# Fitting a nanobody to an aromatic, arginine-rich site

A surface that mixes arginines with exposed aromatic rings poses a chemical problem: a binder must cover the rings without leaving the nearby charges short of water or polar partners. The target here, a sulfotransferase family protein from Rhodobacterales (possibly a single domain of it), presents such a surface. All structures are predicted, and the changes in binding are computed from them rather than measured.

Target sequence: MVRIVAHIGFHKTGTTSLQNFLARNHKELAEVFDYYGAGDFNGAGRLSHIYAQRPFPWRLHRFRHAFRQTLALMPDPVSGNIVISRENFSGVMPGHLDWRGQPVTSYKRAAKPLGRVVVSELRRRFGPDARVEILHTLRDQDRWLASVHGHLLRSIQLTQDLDAFRARFAHMPSLVEQAHSVARRAKADRSHIVLMEDYTSRTEGPAAAILDLFEIAPSLRQRLRPVPRANAGQSADLRAEFLHLNRAGLSHSALKAAKEALLRAEK

Starting nanobody: EVQLVESGGGLVQPGRSLTLSCAASGFTFSKYNMGWYRQAPGKQRELVAAINKKETFYADSVKGRFTISRDNAKNSIYLQMNSLRPEDTALYYCAADSDDNPDYIYWGQGTQVTVSS

Predicted starting complex, target first:
């Protein structure tokens, strides 16, 4: 019997640090679980992102196919355990534009069908007796919205400041409610929902949310190498410059070039 | 530069038909997803029909009455609108997007369709 823990969301909850830790320690952790991260799911992750913005039936079928192809390349786990971490399997963070030219207002519309596909394809690959568990990592919703706003200032032409952005999403369901809704639709064997603020003192950082789901010998824990904390986030000055650029009336290509130049200058 | 030019709009009586056309240039047409959107006064723009290489999608309000098609040789898409109703009155836009840049939609200027007795 294979046990799979699929960490499928949400964005802006320390996922880079979590994934860096697991990737760095993947050989040591192999006695406990096989790890597959964002790099292993580049194709499926891109297709799940596109599906969230264009939720047509053929888009979901393409995601299913790409995910299935990746699973076919995985060996059966010697330890009996698999960990997957790919937050794009929740789709896109709210604020990206959908097929109507309107901002996506929650994860739920896309994340529910995506989660169902993830769970069903894992059982198809590893057998009907496979135990498939979902993990969602969450943050305080106000802090999370601020992080999403900062990200979207860089990645799309967002012209709203933080106060306007928060007001636009005032009616969005809580991240806890969204995680419950996704887990129910996915029909996973177990659902784990963790608040990342509870893990701030952990040496393993956000990856502790995964590690705590397994029996790990103290001697193994002592051998795991920590990673630097990924990102203090963008500076307030950088966010203000992105907002200014987004409001400047630039062509799409000129805007992308200006933002790339600004990011290079910050290094 | 990407250009989308709609034509074929006009004033028609309820129950009649119209065909809208959209001529596209400035991109590799066969690789783009195309669609027809409409916006009535005081309302948000909404998708009417979408087409990729060969699959189609229709809003529930137009299913069975409207047909989208594309002709890659002419870099054009069409919307056949049958059994028109007063609630179909709107400015109709051609739109294009690609999987390489899904947050950006190219828009035409629109063509007016008015369904009135």
């Amino acid at each position: 019997m294979v046990r799979i823990v699929a960490h499928i969301g949400f964005h802006k909850t320390g996922t880079t640090s979590l994934q860096n830790f697991l990737a760095r320690n993947h050989k040591e952790l192999a006695e406990v679980f096989d790890y597959y991260g964002a790099g292993d799911f580049n194709g499926a992750g891109r297709l799940s992102h596109i599906y969230a913005q264009r939720p047509f039936p053929w888009r979901l079928h393409r995601f299913r196919h790409a995910f299935r192809q990746t699973l076919a390349l995985m060996p059966d786990p010697v330890s009996g355990n698999i960990v997957i971490s790919r937050e794009n399997f929740s789709g896109v963070m709210p604020g990206h534009l959908d097929w109507r030219g309107q901002p996506v207002t929650s994860y739920k519309r896309a994340a529910k069908p995506l989660g169902r596909v993830v769970v069903s394809e894992l059982r198809r690959r590893f057998g009907p007796d496979a135990r498939v568990e979902i993990l969602h990592t969450l943050r305080d919703q106000d802090r999370w919205l601020a992080s999403v706003h900062g990200h979207l200032l860089r990645s799309i032409q967002l012209t709203q400041d933080l106060d306007a952005f928060r007001a636009r999403f005032a009616h969005m369901p809580s991240l806890v409610e969204q995680a419950h809704s996704v887990a129910r639709r996915a029909k996973a064997d177990r659902s784990h929902i963790v608040l990342m603020e509870d893990y701030t003192s952990r040496t393993e950082g956000p990856a502790a949310a995964i590690l705590d789901l397994f029996e790990i010998a103290p001697s193994l824990r002592q051998r795991l190498r920590p990673v630097p904390r990924a990102n203090a986030g963008q500076s307030a000055d950088l966010r203000a410059e992105f907002l200014h650029l987004n409001r400047a009336g630039l062509s799409h290509s000129a805007l992308k070039a200006a933002k790339e130049a600004l990011l290079r200058a910050e290094k | 530069e990407v250009q989308l030019v709609e034509s074929g709009g006009g004033l028609v009586q309820p129950g009649r038909s119209l065909t809208l056309s959209c001529a596209a240039s400035g991109f590799t047409f066969s690789k783009y997803n195309m669609g027809w959107y409409r916006q009535a006064p005081g309302k948000q723009r909404e998708l009417v029909a979408a087409i990729n290489k060969k699959e189609t999608f229709y809003a529930d309000s137009v299913k069975g009455r409207f047909t989208i098609s594309r002709d890659n040789a002419k870099n054009s898409i069409y919307l056949q609108m049958n059994s028109l109703r007063p609630e179909d009155t709107a400015l109709y836009y051609c739109a294009a997007d690609s999987d390489d840049n899904p947050d950006y939609i190219y828009w035409g200027q629109g063509t007016q369709v008015t369904v009135s007795s």

Residues are numbered sequentially along each chain, not by an antibody scheme. Each step makes substitutions in the incumbent, the best binder design so far.

## 1. Asp99Ile

Asp99, in the binder's CDR3 loop, forms a salt bridge with target Arg59, rests against Ile50 and makes a backbone hydrogen bond to Arg46. The variant's predicted interaction loses strength against the incumbent, which stays. Ile99 cannot be placed reliably, but a likely cost is the loss of negative charge beside the arginines.

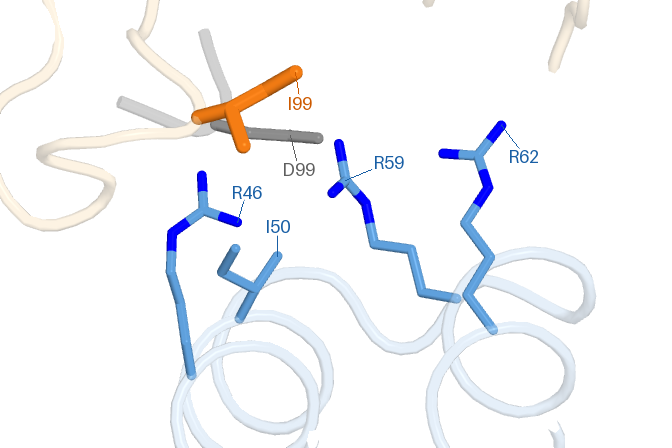
Asp99Ile is shown with the old side chain gray, the new one orange, and target Arg46, Ile50, Arg59 and Arg62 blue. The close-ups each come from a single predicted structure, whose polar contacts are dashed; the discussion ignores those that don't recur across predictions.

## 2. Phe57Ile + Asp99Ser + Tyr104Gln

Phe57 in CDR2 lies against target Phe56, Trp58 and Trp99. In CDR3, Asp99 pairs with target Arg59 and Tyr104 touches target His252. Assessed against the target, the variant shows a predicted loss in affinity and is dropped. No dependable binding geometry emerges. Losing the charge at position 99 may again matter, although the removal of both aromatic rings could also contribute.

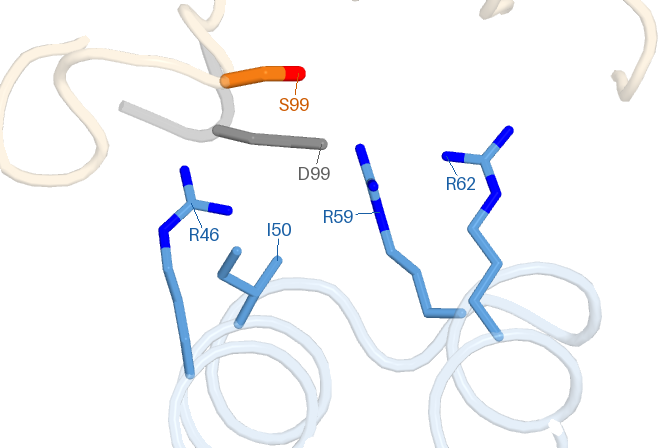
Asp99Ser is overlaid on the earlier pose, beside target Arg46, Ile50, Arg59 and Arg62.

## 3. Asp103Gly

Asp103 in CDR3 hydrogen-bonds to target Gln53, His96 and the Leu97 backbone, and sits against His96 and Ile156. The computed verdict is an impaired binder, so aspartate stays. The variant's placement is uncertain. Glycine offers no side-chain hydrogen bonds and may also loosen the loop.

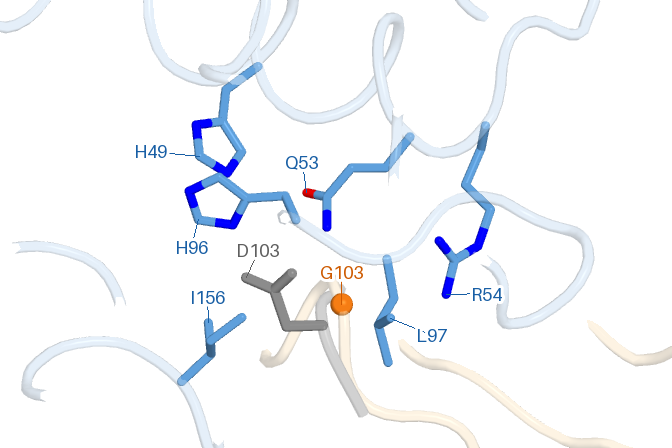
Asp103Gly is overlaid on the earlier pose, near target Gln53, His96, Leu97 and Ile156.

## 4. Asn52Tyr

Asn52 in CDR2 touches target Trp58. With tyrosine in place, the binder is predicted to outperform the incumbent, and it takes over that role. Tyr52 meets the same tryptophan, and its broad ring probably covers the indole better than a small polar amide does.

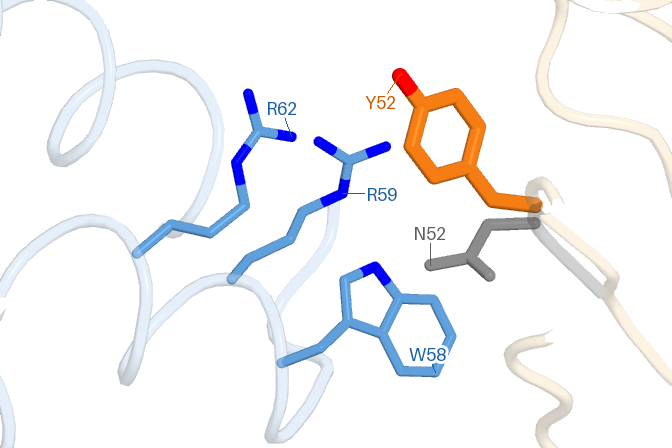
Asn52Tyr appears with target Trp58, Arg59 and Arg62.

## 5. Tyr52Ile + Phe57Ser + Asp100Trp

In the new incumbent, Tyr52 contacts target Trp58, Phe57 contacts target Phe56, and CDR3 Asp100 forms a salt bridge with target Arg46. Introduced together, the substitutions severely compromise the predicted affinity and are discarded. The complex cannot be modelled confidently. Lost aromatic packing and a lost charge pair are both plausible causes.

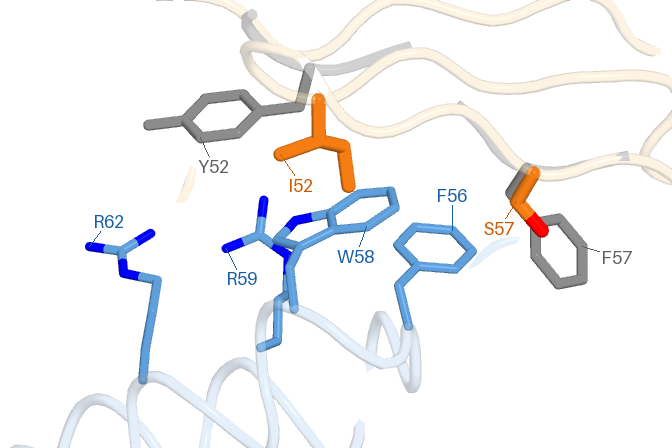
Tyr52Ile and Phe57Ser are overlaid on the earlier pose, with target Phe56, Trp58, Arg59 and Arg62.

## 6. Asn33Thr + Phe57Ala + Asp99Glu

Asn33 in CDR1 hydrogen-bonds to target Arg59, and Phe57 rests on target Phe56. Asp99 now pairs with target Arg59 and Arg62 while still contacting Arg46 and Ile50. Were the binder to take on these substitutions, the expected result would be a large improvement in binding. The variant becomes the incumbent.

The nanobody shifts on the site. Thr33 lies against target Phe56 and Trp58, hydrogen-bonding to the latter, and Ala57 meets target Pro57 and Trp58. Glu99 keeps the salt bridges, lies along target Arg59, and hydrogen-bonds to Trp58 and, through its backbone, to Arg62.

Elsewhere, binder Arg45, Ala50 and Asp97 gain packing against target Trp99, Trp58 and Arg54, respectively. Binder Tyr37 and Asn101 lose their hydrogen bonds to the target, and Asp100 loses its salt bridge. A smaller residue at 57 and a longer acid at 99 may let the binder settle around target Trp58, but no single substitution can be credited.

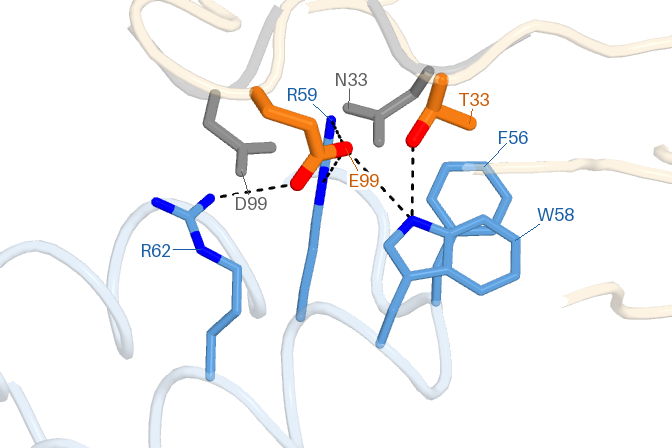
Asp99Glu and Asn33Thr appear with target Phe56, Trp58, Arg59 and Arg62, the old binder overlaid on the new pose.

## 7. Ala50Val

Ala50 in CDR2 nestles against target Phe56 and Trp58. The variant's modelled interaction loses much strength against the incumbent, so alanine stays. No reliable pose is found, but valine adds only two methyl groups, which suggests there is little room for a branched side chain beside these rings.

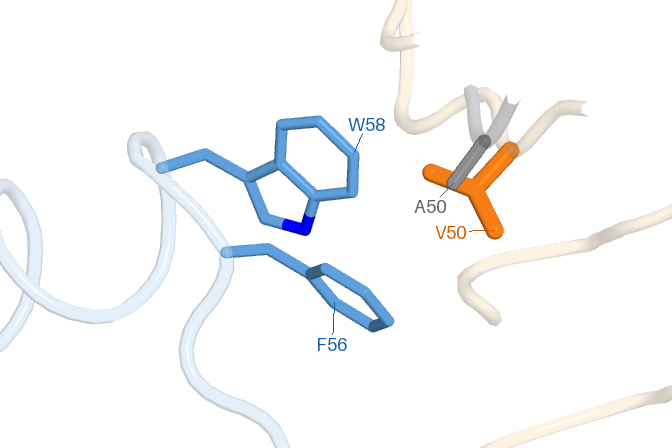
Ala50Val appears with target Phe56 and Trp58.

## 8. Tyr104Phe

Binder Tyr104 leans on target His252. Assessed against the target, the variant shows essentially no change in predicted affinity, and the incumbent is retained. Phe104 makes no persistent target contact, so the hydroxyl and the histidine contact both appear to contribute little.

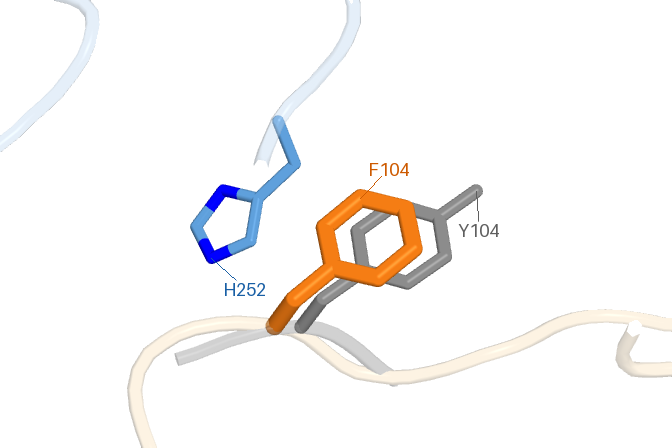
Tyr104Phe appears with target His252.

## 9. Glu55Ile + Ser98Gly + Asp100Ala

Glu55 in CDR2 touches target Trp58, while the CDR3 backbone at Ser98 and Asp100 hydrogen-bonds to target Arg59 and Arg46, respectively. The computed verdict is a greatly impaired binder, which is set aside. Its contacts are uncertain. Removing acids may weaken attraction to this basic site, and glycine may make CDR3 harder to hold in shape.

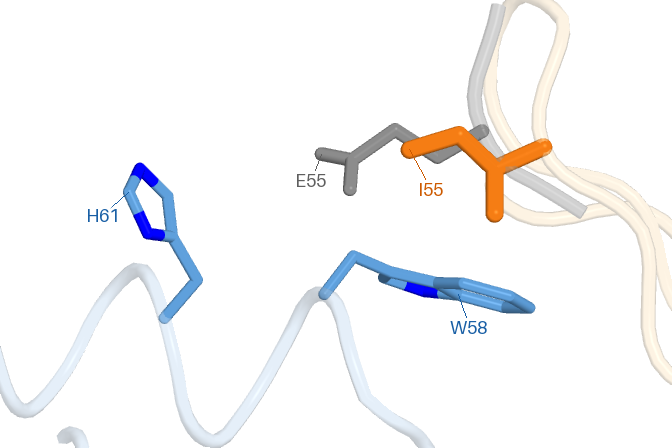
Glu55Ile appears with target Trp58 and His61.

## 10. Ala50Trp + Tyr52Gly + Asp103Tyr

Binder Ala50 meets target Phe56 and Trp58, and Tyr52 also meets that tryptophan. Asp103 now only grazes target Gln53 and Arg54. With these substitutions in place, the binder is predicted to underperform the incumbent by a wide margin and is rejected. It has no trustworthy pose. Crowding at position 50 would agree with step 7, though the missing Tyr52 ring could also matter.

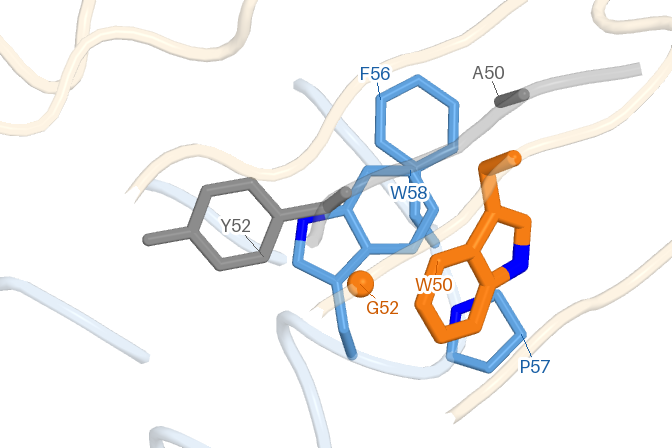
Ala50Trp and Tyr52Gly appear with target Phe56, Pro57 and Trp58.

## 11. Ala50Met + Ser98Gln + Asp103Tyr

Binder Ala50 sits against target Phe56 and Trp58, the Ser98 backbone bonds to target Arg59, and Asp103 makes only marginal contact. Introduced into the binder, this combination sharply lowers the expected affinity and is not kept. Its geometry is unresolved. Even flexible methionine may be too large for position 50, but the accompanying substitutions prevent a firm conclusion.

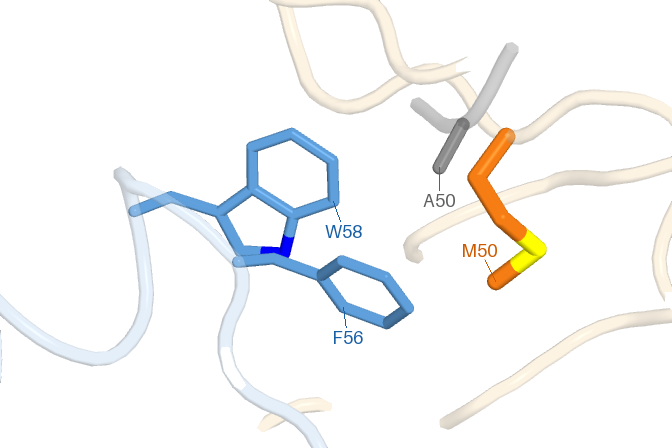
Ala50Met appears with target Phe56 and Trp58.

## 12. Ala57Leu + Glu99Asp + Asn101Pro

Binder Ala57 touches target Pro57 and Trp58, Glu99 engages target Trp58, Arg59 and Arg62, and Asn101 brushes target Arg46. Were the binder to adopt these substitutions, the predicted result would be a loss of binding, so the incumbent stands.

Leu57 contacts target Phe56 and Trp58, Asp99 retains only the salt bridge to target Arg62, and Pro101 remains peripheral. Binder Leu47, Asp100 and Pro102 lose contacts with target Phe56, Arg46 and Ile50, respectively. The shorter acid probably reaches fewer partners in this arrangement, while leucine or proline may disturb the neighbouring fit.

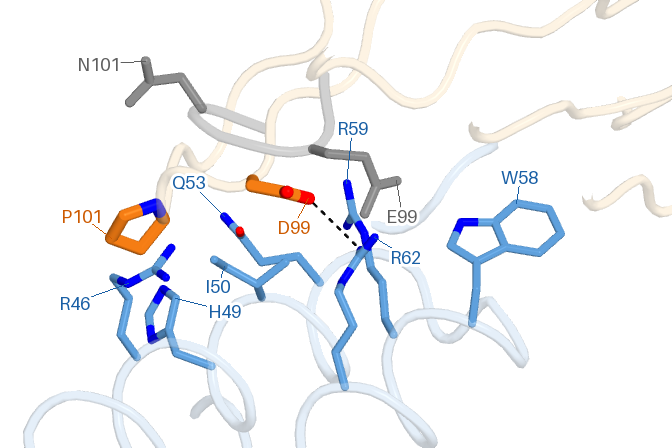
Glu99Asp and Asn101Pro appear with target residues including Arg46, Trp58, Arg59 and Arg62.

## 13. Ile51Val + Tyr52His + Pro102Ser

In CDR2, Ile51 skims target Trp58 and Tyr52 rests on it. Pro102 in CDR3 lies against target Ile50 and Gln53, with a backbone hydrogen bond to Arg54. The variant's predicted interaction is far weaker than that of the incumbent, which stays.

Val51 and His52 keep their predecessors' contacts, whereas Ser102 keeps only the hydrogen bond. In the framework, Arg45 and Trp107 lose contact with target Trp99, and Gln44 switches from target Arg100 to target Gln102. Losing proline's packing and rigidity may contribute, as may the smaller, more polar ring at position 52.

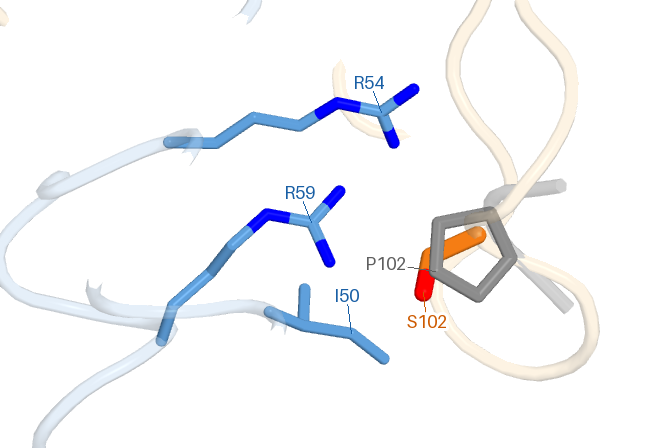
Pro102Ser appears with target Ile50, Arg54 and Arg59, the old binder overlaid on the new pose.

## 14. Tyr52Ile + Asn101Trp + Tyr104Leu

Binder Tyr52 lies on target Trp58, Asn101 scarcely reaches target Arg46, and Tyr104 meets target His252. Assessed against the target, the variant shows a large predicted loss in affinity and is dropped. No reliable contacts are available to explain this. Every variant that replaces Tyr52 fares poorly, which suggests that its ring matters, although each also carries other substitutions.

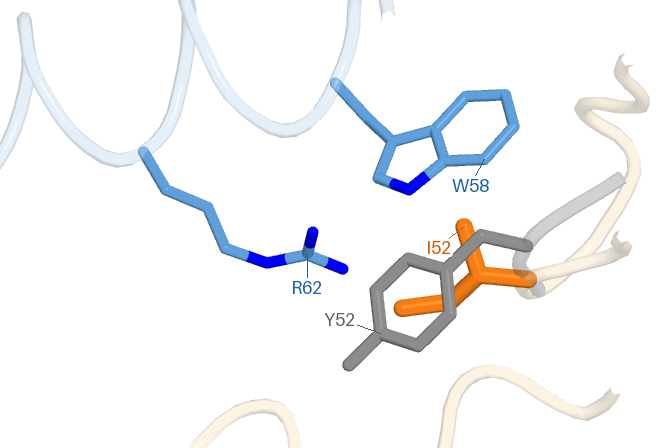
Tyr52Ile appears with target Trp58 and Arg62.

## The resulting design and its lessons

The best design comes from step 6. It carries Asn33Thr + Asn52Tyr + Phe57Ala + Asp99Glu and is predicted to bind far better than the starting nanobody, with moderate confidence in the modelled interface.

Final sequence: EVQLVESGGGLVQPGRSLTLSCAASGFTFSKYTMGWYRQAPGKQRELVAAIYKKETAYADSVKGRFTISRDNAKNSIYLQMNSLRPEDTALYYCAADSEDNPDYIYWGQGTQVTVSS

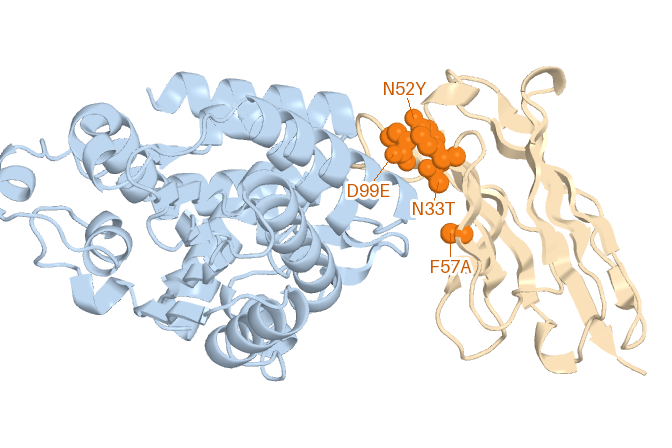
The final complex shows the target in pale blue and the binder in pale orange, with side chains changed from the start as orange spheres.

The predictions favor a binder that closely surrounds target Phe56 and Trp58, with tyrosine at position 52 and a small residue, alanine, at 50. Single substitutions support both choices. Binder Thr33, Ala57 and Glu99 are favored as a group, combining compact side chains at the rings with a long acid that reaches target Arg59 and Arg62.

Around this centre, binder Asp97 pairs with target Arg54 and Arg59, Pro102 fits against target Ile50 and Gln53, and binder Tyr37, Arg45, Ile105 and Trp107 cover target Trp99. Position 104 tolerates phenylalanine.

The predictions argue against added bulk at binder position 50, an uncharged residue at 99 and, at least in the starting pose, glycine at 103. On the weaker evidence of combined substitutions, they also discourage replacing Tyr52 or Pro102, or stripping further acids from the binding loops.